# Antibody substitutions against a DUF2274 domain-containing protein

The target, a DUF2274 domain-containing protein from Alphaproteobacteria: MSKLRITLPAEEKPVNLRVQLSAALYRDIELYAEILSVDHPGRSVEPQSLIAPMLENFITNDRSFREAKKRRLNGASP

The starting Fv, numbered sequentially along its heavy (HC) and light (LC) chains: VH: QVQLQESGAELVRPGASVKLSCKASGYTFTYFRMNWVKQRPGQGLEWIGNIHPGNDDTNYNQKFKDKATLTVDKSSNTAYIQLSSPTSEDSAVYYCTRGRFIFLYWGQGTTLTVSA VL: DIQLTQSPALMSASPGEKVTMTCSASSSVEYMYWYQQKPRSSPKPWIYLTSKLVSGVPARFSGSGSGTSYSLTISSMEAEDAATYYCQQHSGDVATFGGGTKLELK

Folding the sequences together gives this model.
């Protein structure tokens, strides 16, 4: 084997978005971060850092979306 | 470890403006609001206000709006409270504490004495 | 601003006694927070979100309430519980503290 077998995955740059959240929603995100910080002493959780994981969690756990995505990938018919 | 280190005790004359400091370490200073709390000898806690170091957004208790000015220096991770025209009523321990809802971390307090 | 009134201002209890202190708000609040302070020391967070104990707080402590009426209870007084307890609320961008309840060992 004369070549390295490891290739780096195609890297996609993060997408930066500016979004407007209701004040009430942002307060809930702030409180969520503080509860995490209380439950894990010595850790400082920034509210903004929770937004992406919350979206990922919602999408990952949406069964209807997962099924629709699966059909799209498997139902390739040229 | 999160630590809030306040400046040493101060003795000032009435009317001589004073600025107390709170140096933060162990976390990202610009991510969390810093609050100031006043406690006179033998008295309860009074919330003065807070500042968000990331954008300098401030909120004040109306009682202190003309007395206290909250600022930060992001390069030194230090929060400040400046007291204008101090009187004997301003003699107290001043705490800094981090949090928006839950004041989880507190400084050791700075004793200010205003002598007439 | 929402005013918090703590009652009683001063109380004492013998070891083993049940202790209850109250915090009344001038208008409805969603959550109450509690702090313990001993002489010459900074306040320590004690109870958050009305009823949850901060890590390290003994299980004999509990918090309860809703609306304008909140309480902190010690199921069985211990000598180390002698301290001043403050309630605190956050409404919008403003926080307020109650006047405190000083709990002494009888």
């Amino acid at each position: 084997m004369s070549k390295l077998r490891i290739t780096l995955p195609a890297e996609e740059k993060p997408v930066n978005l500016r979004v407007q959240l209701s004040a009430a929603l942002y307060r809930d995100i702030e409180l969520y971060a503080e509860i995490l910080s209380v439950d894990h002493p010595g850790r400082s959780v920034e509210p903004q850092s929770l937004i992406a994981p919350m979206l990922e969690n919602f999408i990952t756990n949406d069964r209807s979306f997962r099924e629709a995505k699966k059909r799209r990938l498997n139902g390739a018919s040229p | 470890q999160v630590q809030l280190q306040e400046s040493g005790a101060e003795l000032v004359r009435p009317g001589a403006s004073v600025k107390l400091s709170c140096k933060a370490s162990g976390y990202t200073f610009t991510y969390f609001r810093m609050n100031w709390v006043k406690q006179r000898p033998g008295q309860g806690l009074e919330w003065i206000g807070n500042i968000h170091p990331g954008n300098d957004d401030t909120n004040y208790n109306q009682k202190f709006k003309d007395k206290a000015t909250l600022t930060v220096d992001k390069s030194s991770n230090t929060a400040y409270i400046q007291l204008s025209s101090p009187t004997s009523e301003d003699s107290a321990v001043y705490y800094c504490t981090r949090g928006r809802f839950i004041f989880l971390y507190w400084g050791q307090g700075t004793t200010l004495t205003v002598s007439a | 601003d929402i005013q918090l009134t703590q009652s009683p201002a001063l109380m004492s209890a013998s070891p083993g006694e049940k202790v209850t202190m109250t915090c009344s708000a001038s208008s409805s609040v969603e959550y109450m927070y509690w702090y313990q302070q001993k002489p010459r020391s900074s306040p320590k967070p004690w109870i958050y979100l009305t009823s949850k104990l901060v890590s390290g707080v003994p299980a004999r402590f509990s918090g309860s309430g809703s609306g304008t009426s909140y309480s902190l209870t010690i199921s069985s007084m211990e000598a180390e519980d002698a301290a001043t307890y403050y309630c605190q609320q956050h409404s919008g961008d403003v926080a307020t503290f109650g006047g405190g309840t000083k709990l002494e060992l009888k």

All structures here are computed, and every binding outcome is a prediction drawn from them rather than a measurement.

## 1. HC positions 101 and 102

Per the model, F to Y at HC position 101 with I to H at HC position 102 probably impairs recognition of the target. In the starting design, these CDR-H3 residues lie against a target helix, HC F101 on R27, E30, L31 and E34, and HC I102 on E34 and V38. The mutant cannot be placed reliably, so its contacts are unknown. Added polarity may suit this partly hydrophobic surface poorly. The starting design remains the running best.

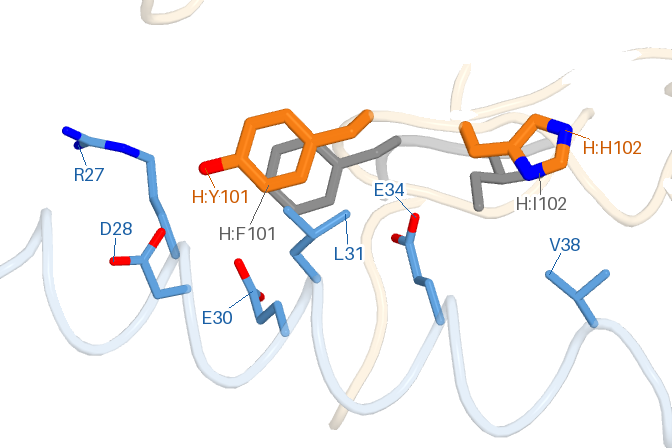
F to Y at HC position 101 and I to H at 102 beside target E30, L31, E34 and V38, with old side chains gray, new ones orange and target residues blue. The close-ups each come from a single predicted structure, whose polar contacts are dashed; a bond that most other predictions lack is treated as absent in the text.

## 2. HC position 31 and LC position 55

If Y to K at HC position 31 and S to N at LC position 55 were made, binding would probably be greatly improved. In CDR-H1, HC K31 rests on target E46 as the tyrosine does, but brings a complementary positive charge. In CDR-L2, LC S55 only grazes target P41, whereas the longer N55 hydrogen-bonds to the backbone of target V38. Either could contribute, and both enter the running best.

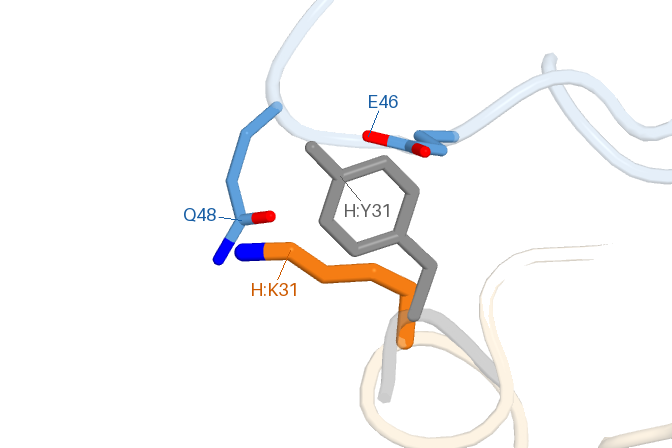
Y to K at HC position 31, with target E46 and Q48.

## 3. LC position 93

With D to N at LC position 93, the binder is expected to bind about as tightly. Neither residue holds a lasting target contact from this CDR-L3 position, which may be why removing the charge matters little. The running best is unchanged.

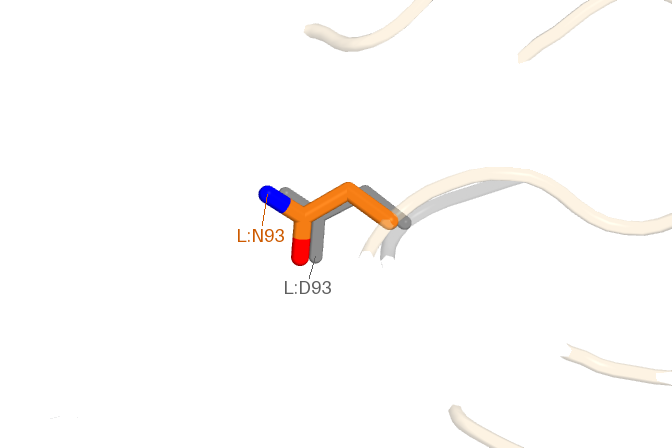
D to N at LC position 93, with no target residue near enough to draw.

## 4. HC position 99

What G to N at HC position 99 produces is tighter predicted binding. The glycine hardly reaches target E34, while the asparagine packs against it. HC R33 also gains a salt bridge to target E30 and HC R100 settles against target R27, although HC F101 leaves E30. The new side chain may both fill a gap and help position its neighbors. This mutant becomes the running best.

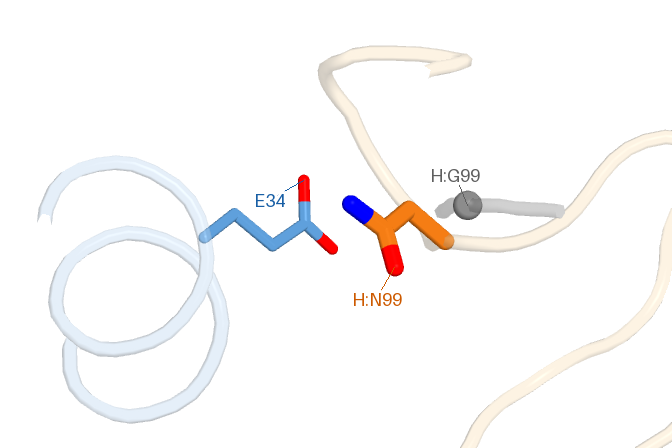
G to N at HC position 99, with target E34.

## 5. LC positions 33, 55 and 93

Bottom line on Y to T at LC position 33, N to V at 55 and D to G at 93: predicted binding is essentially unaffected. LC V55 keeps the asparagine's contact with target P41 but not its hydrogen bond. LC G93 gives up the salt bridge that D93 makes to target R27 in the running best, and LC T33 loses a faint touch on target L31. New packing, including LC Y31 on target L31 and LC V54 on target V38, may compensate. Nothing carries forward.

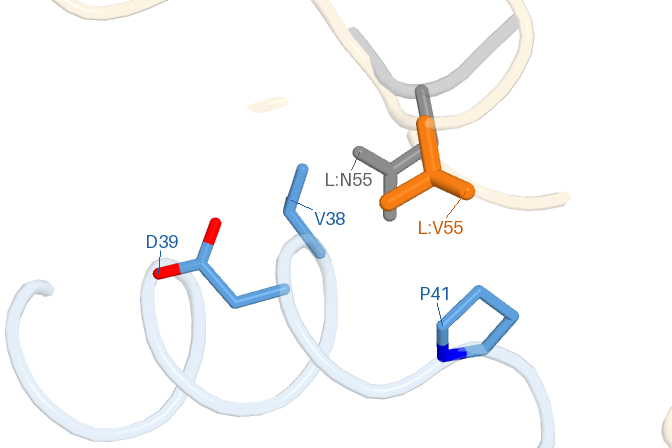
N to V at LC position 55, with target V38, D39 and P41.

## 6. HC position 27 and LC position 49

With Y to F at HC position 27 and L to Y at LC position 49, engagement with the target likely weakens. Either ring at HC 27 only brushes target S44. LC L49 covers target L31 and I35, whereas Y49 reaches only I35, and LC N55 loses its hydrogen bond. The larger ring may displace CDR-L2, though its effect is not isolated. The running best stands.

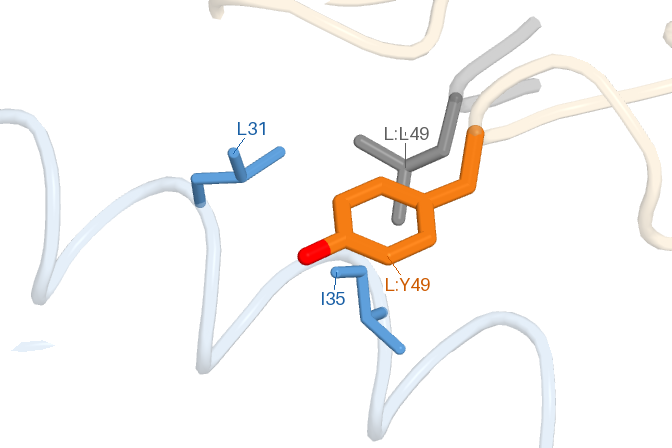
L to Y at LC position 49, with target L31 and I35.

## 7. HC position 101 and LC positions 33 and 49

Per the model, combining F to L at HC position 101, Y to I at LC position 33 and L to M at LC position 49 probably impairs recognition. HC L101 trades target R27 for E30, LC I33 falls out of reach, and LC M49 preserves the leucine's contacts. Farther away, hydrogen bonds from HC T28 to target E46 and HC K31 to target Q48 disappear, as does the HC R33 salt bridge. This suggests a shift in how the heavy chain sits. None is kept.

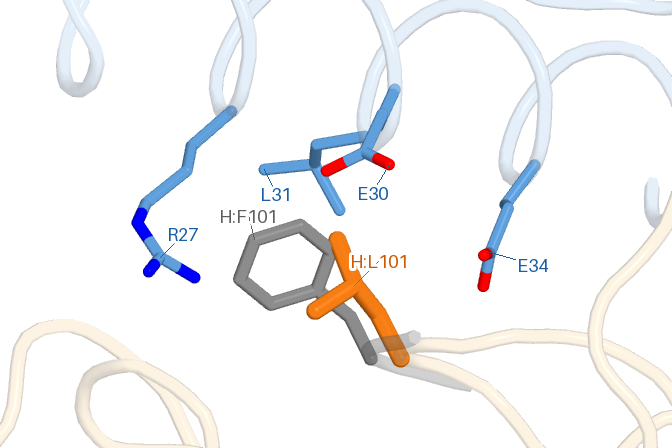
F to L at HC position 101, with target R27, E30, L31 and E34.

## 8. HC position 31

If K to F at HC position 31 were made, binding would probably be compromised. The ring packs on target E46 and Q48, but cannot reproduce the lysine's hydrogen bond to Q48 or its charge beside E46. Since this is the only substitution, it suggests that polar complementarity matters more here than hydrophobic bulk. HC K31 stays.

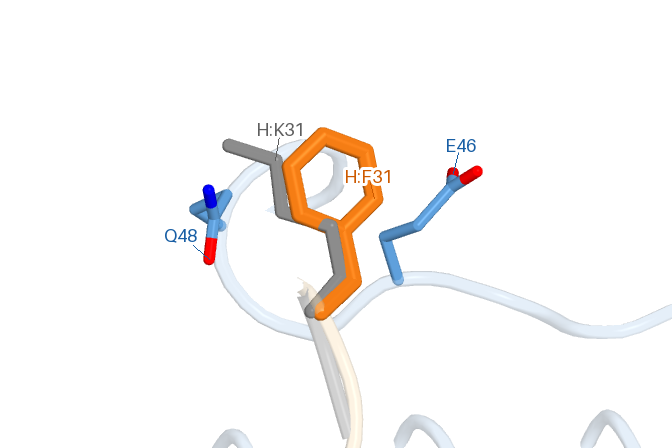
K to F at HC position 31, with target E46 and Q48.

## 9. HC position 101 and LC positions 54 and 92

With F to R at HC position 101, V to F at LC position 54 and G to F at LC position 92, the binder is expected to bind less tightly. HC R101 hydrogen-bonds to the backbone of target R27, but brings like charges together and no longer packs on target E34. LC F54 gains packing on target V38, while LC F92 finds no stable partner. Repulsion, along with loss of the HC R33 salt bridge and LC N55 hydrogen bond, plausibly outweighs the gains. The running best holds.

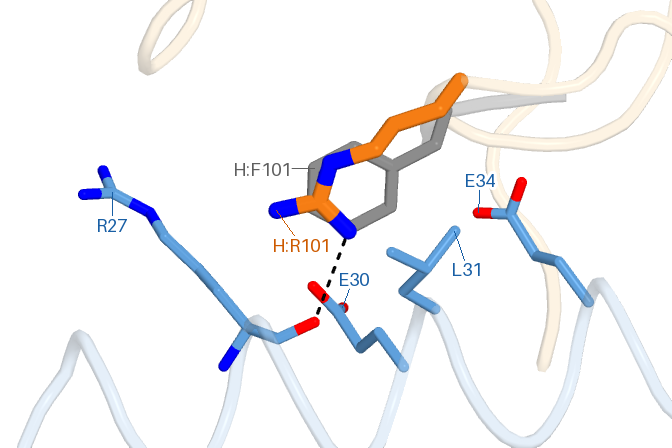
F to R at HC position 101, with target R27, E30, L31 and E34.

## 10. LC position 92

What G to H at LC position 92 produces is roughly unaltered predicted binding. Like the glycine, the histidine only skims target R27, so this CDR-L3 position seems to accept the ring without making use of it. HC F101 regains target E30 to no evident benefit. The glycine is retained.

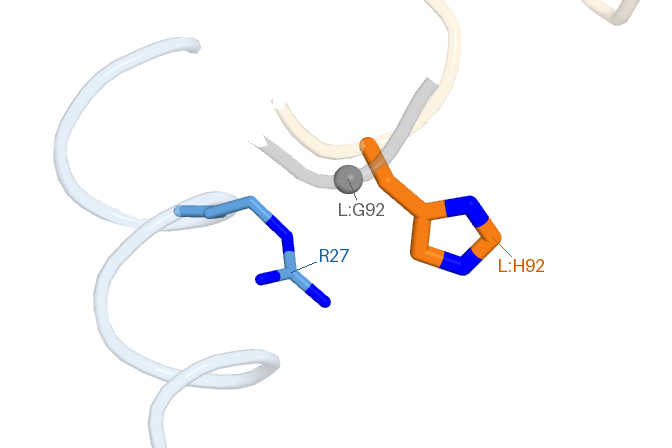
G to H at LC position 92, with target R27.

## 11. LC positions 49, 90 and 93

Bottom line on L to I at LC position 49, H to V at 90 and D to N at 93: improved predicted binding. LC I49 keeps target I35 but releases target L31, which LC Y31 now covers. LC N93 replaces the salt bridge to target R27 with a hydrogen bond, and neither residue at LC 90 has a steady target contact. These exchanges do not clearly explain the gain. All three substitutions join the running best.

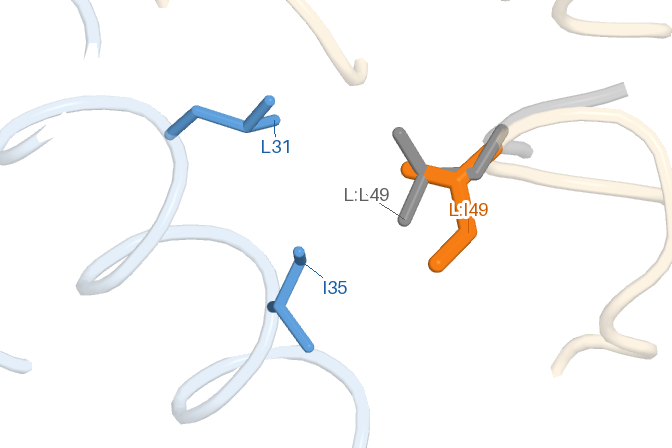
L to I at LC position 49, with target L31 and I35.

## 12. HC positions 31 and 32

With K to Y at HC position 31 and F to N at 32, engagement with the target likely fades. HC Y31 stays on target E46 but lacks the bond to Q48. HC F32 lies along the target loop at S44, V45 and E46, which the smaller N32 scarcely reaches. Hydrogen bonds from HC T28 to target E46 and HC R98 to target S44 also go, suggesting a looser hold on the whole loop. Neither substitution is adopted.

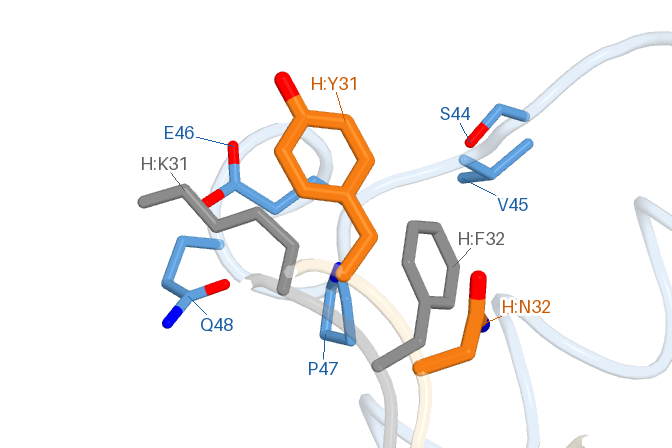
K to Y at HC position 31 and F to N at 32, with target residues S44 through Q48.

## 13. LC positions 49 and 93

Per the model, I to L at LC position 49 with N to D at 93 probably leaves recognition intact. These reversions restore the leucine's contact with target L31 and the salt bridge to target R27, while LC Y31 leaves target L31 and LC Y48 leaves target I35. Only LC V90 survives from mutant 11, making it the likeliest source of that gain, perhaps through the antibody's own packing. The running best does not change.

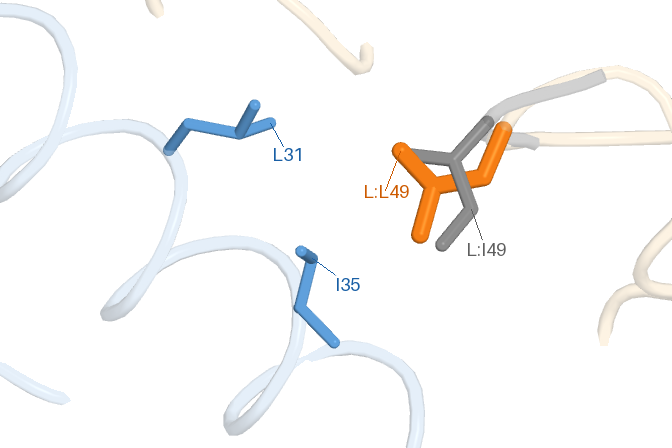
I to L at LC position 49, with target L31 and I35.

## 14. HC position 99 and LC position 92

If N to R at HC position 99 and G to K at LC position 92 were made, binding would probably be severely compromised. HC N99 packs on target E34, but R99 makes no lasting contact despite its opposite charge, and LC K92 makes none either. The polar links from HC T28, K31 and R33 are lost. The arginine may be too long for its space, and the lysine may be repelled by target R27. Both are discarded.

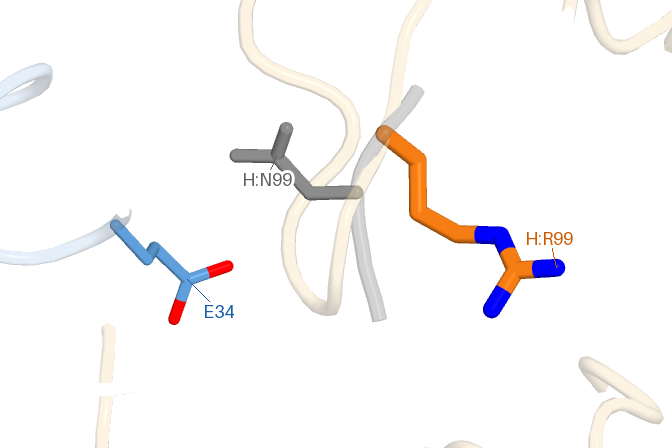
N to R at HC position 99, with target E34.

## 15. HC positions 33 and 102

With R to Q at HC position 33 and I to P at 102, the binder is expected to bind far less tightly. In the running best, HC R33 pairs with target E30, while HC I102 covers target L31, E34, I35 and V38 and makes a backbone hydrogen bond to E34. The mutant has no trustworthy docked structure. Glutamine lacks the charge and proline the backbone NH, so either could be responsible. The running best stands.

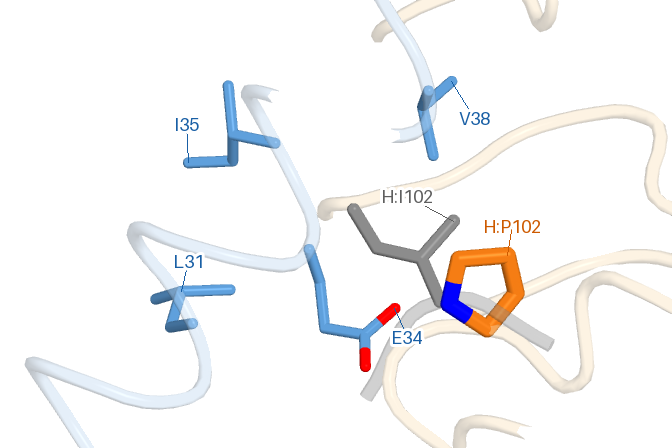
I to P at HC position 102, with target L31, E34, I35 and V38.

## 16. HC positions 31 and 105 and LC position 55

What K to Y at HC position 31, Y to S at HC position 105 and N to Y at LC position 55 produce is weaker predicted binding. HC Y31 again lacks the bond to target Q48, and HC T28 loses its bond to target E46. HC S105 drops a marginal contact with target G42. LC Y55 rests on target P41, as does N55, which by now lacks its hydrogen bond. Given mutant 8, losing the lysine is a plausible cause. Nothing is retained.

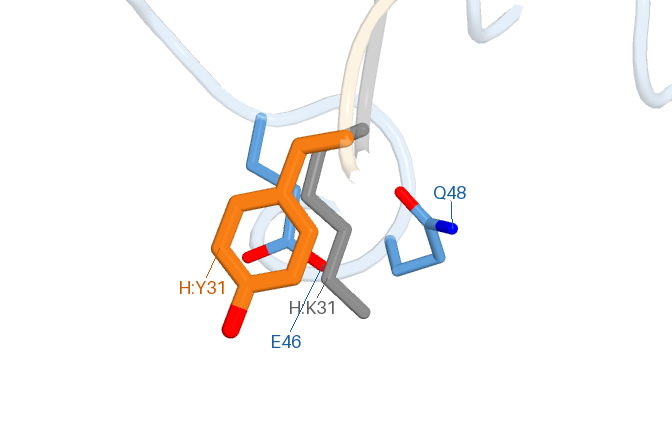
K to Y at HC position 31, with target E46 and Q48.

## 17. HC positions 99 and 101 and LC position 31

Bottom line on N to K at HC position 99, F to L at HC position 101 and Y to I at LC position 31: much poorer predicted binding. The original residues pack on the target helix around L31 and E34, but the model cannot dock their replacements with confidence. The result echoes mutants 7 and 14, with leucine at HC 101 and a long basic residue at HC 99, without singling out either. The running best is unchanged.

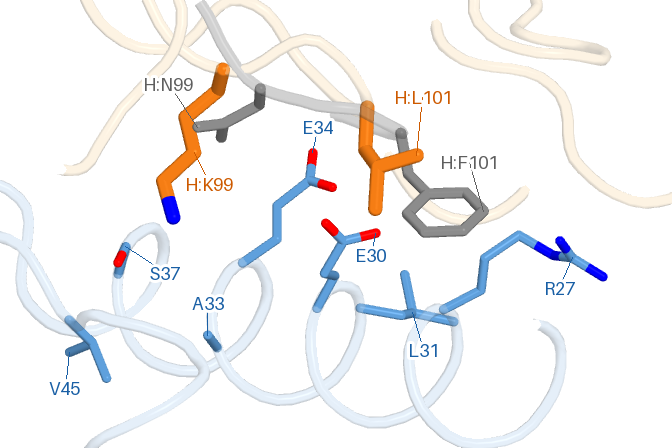
N to K at HC position 99 and F to L at 101, with target residues including R27, E30, L31 and E34.

## 18. HC position 99 and LC position 90

With N to G at HC position 99 and V to H at LC position 90, engagement with the target likely weakens. HC G99 barely reaches target E34, the HC R33 salt bridge breaks, and HC R100 leaves target R27, reversing the gains of mutant 4. HC T28 also loses its hydrogen bond. LC 90 still has no steady target contact, so its share is unclear. Both reversions are dropped.

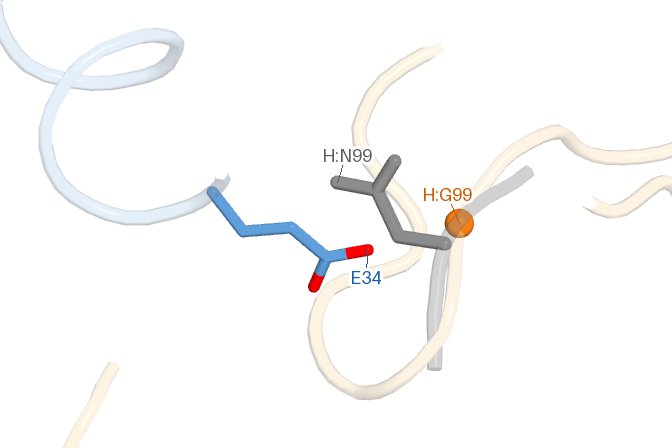
N to G at HC position 99, with target E34.

## The resulting design and what the target favors

The overall best is mutant 11: VH: QVQLQESGAELVRPGASVKLSCKASGYTFTKFRMNWVKQRPGQGLEWIGNIHPGNDDTNYNQKFKDKATLTVDKSSNTAYIQLSSPTSEDSAVYYCTRNRFIFLYWGQGTTLTVSA VL: DIQLTQSPALMSASPGEKVTMTCSASSSVEYMYWYQQKPRSSPKPWIYITSKLVNGVPARFSGSGSGTSYSLTISSMEAEDAATYYCQQVSGNVATFGGGTKLELK

It differs from the start at HC K31 and N99 and at LC I49, N55, V90 and N93. It is predicted to bind much more tightly, with moderate confidence in the modeled interface.

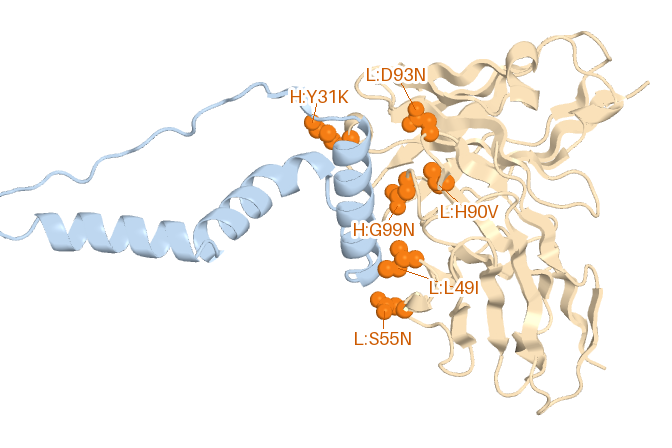
The final complex, with the target pale blue, the binder pale orange and side chains that differ from the start as orange spheres.

On the target helix, the predictions favor a CDR-H3 whose backbone at HC 100 to 102 hydrogen-bonds to E34, with a compact asparagine at HC 99. Hydrophobic HC F101, I102 and L104 cover target L31, I35 and V38, and HC R33 and R100 pair with target E30. On the target stretch from S44 to Q48, they favor lysine over an aromatic residue at HC 31, supported by the HC F32 ring and hydrogen bonds from HC T28 and R98.

The light chain appears more tolerant. LC Y48 hydrogen-bonds to target D39, leucine or isoleucine at LC 49 covers target I35, and aspartate or asparagine at LC 93 meets target R27. Valine seems preferable at LC 90, probably for indirect reasons.

The predictions argue against long basic residues at HC 99, added positive charge near target R27, and replacing HC F101 or I102. Those warnings all come from combined substitutions, so they are less certain than the preferences for HC K31 and N99, each of which is also tested alone.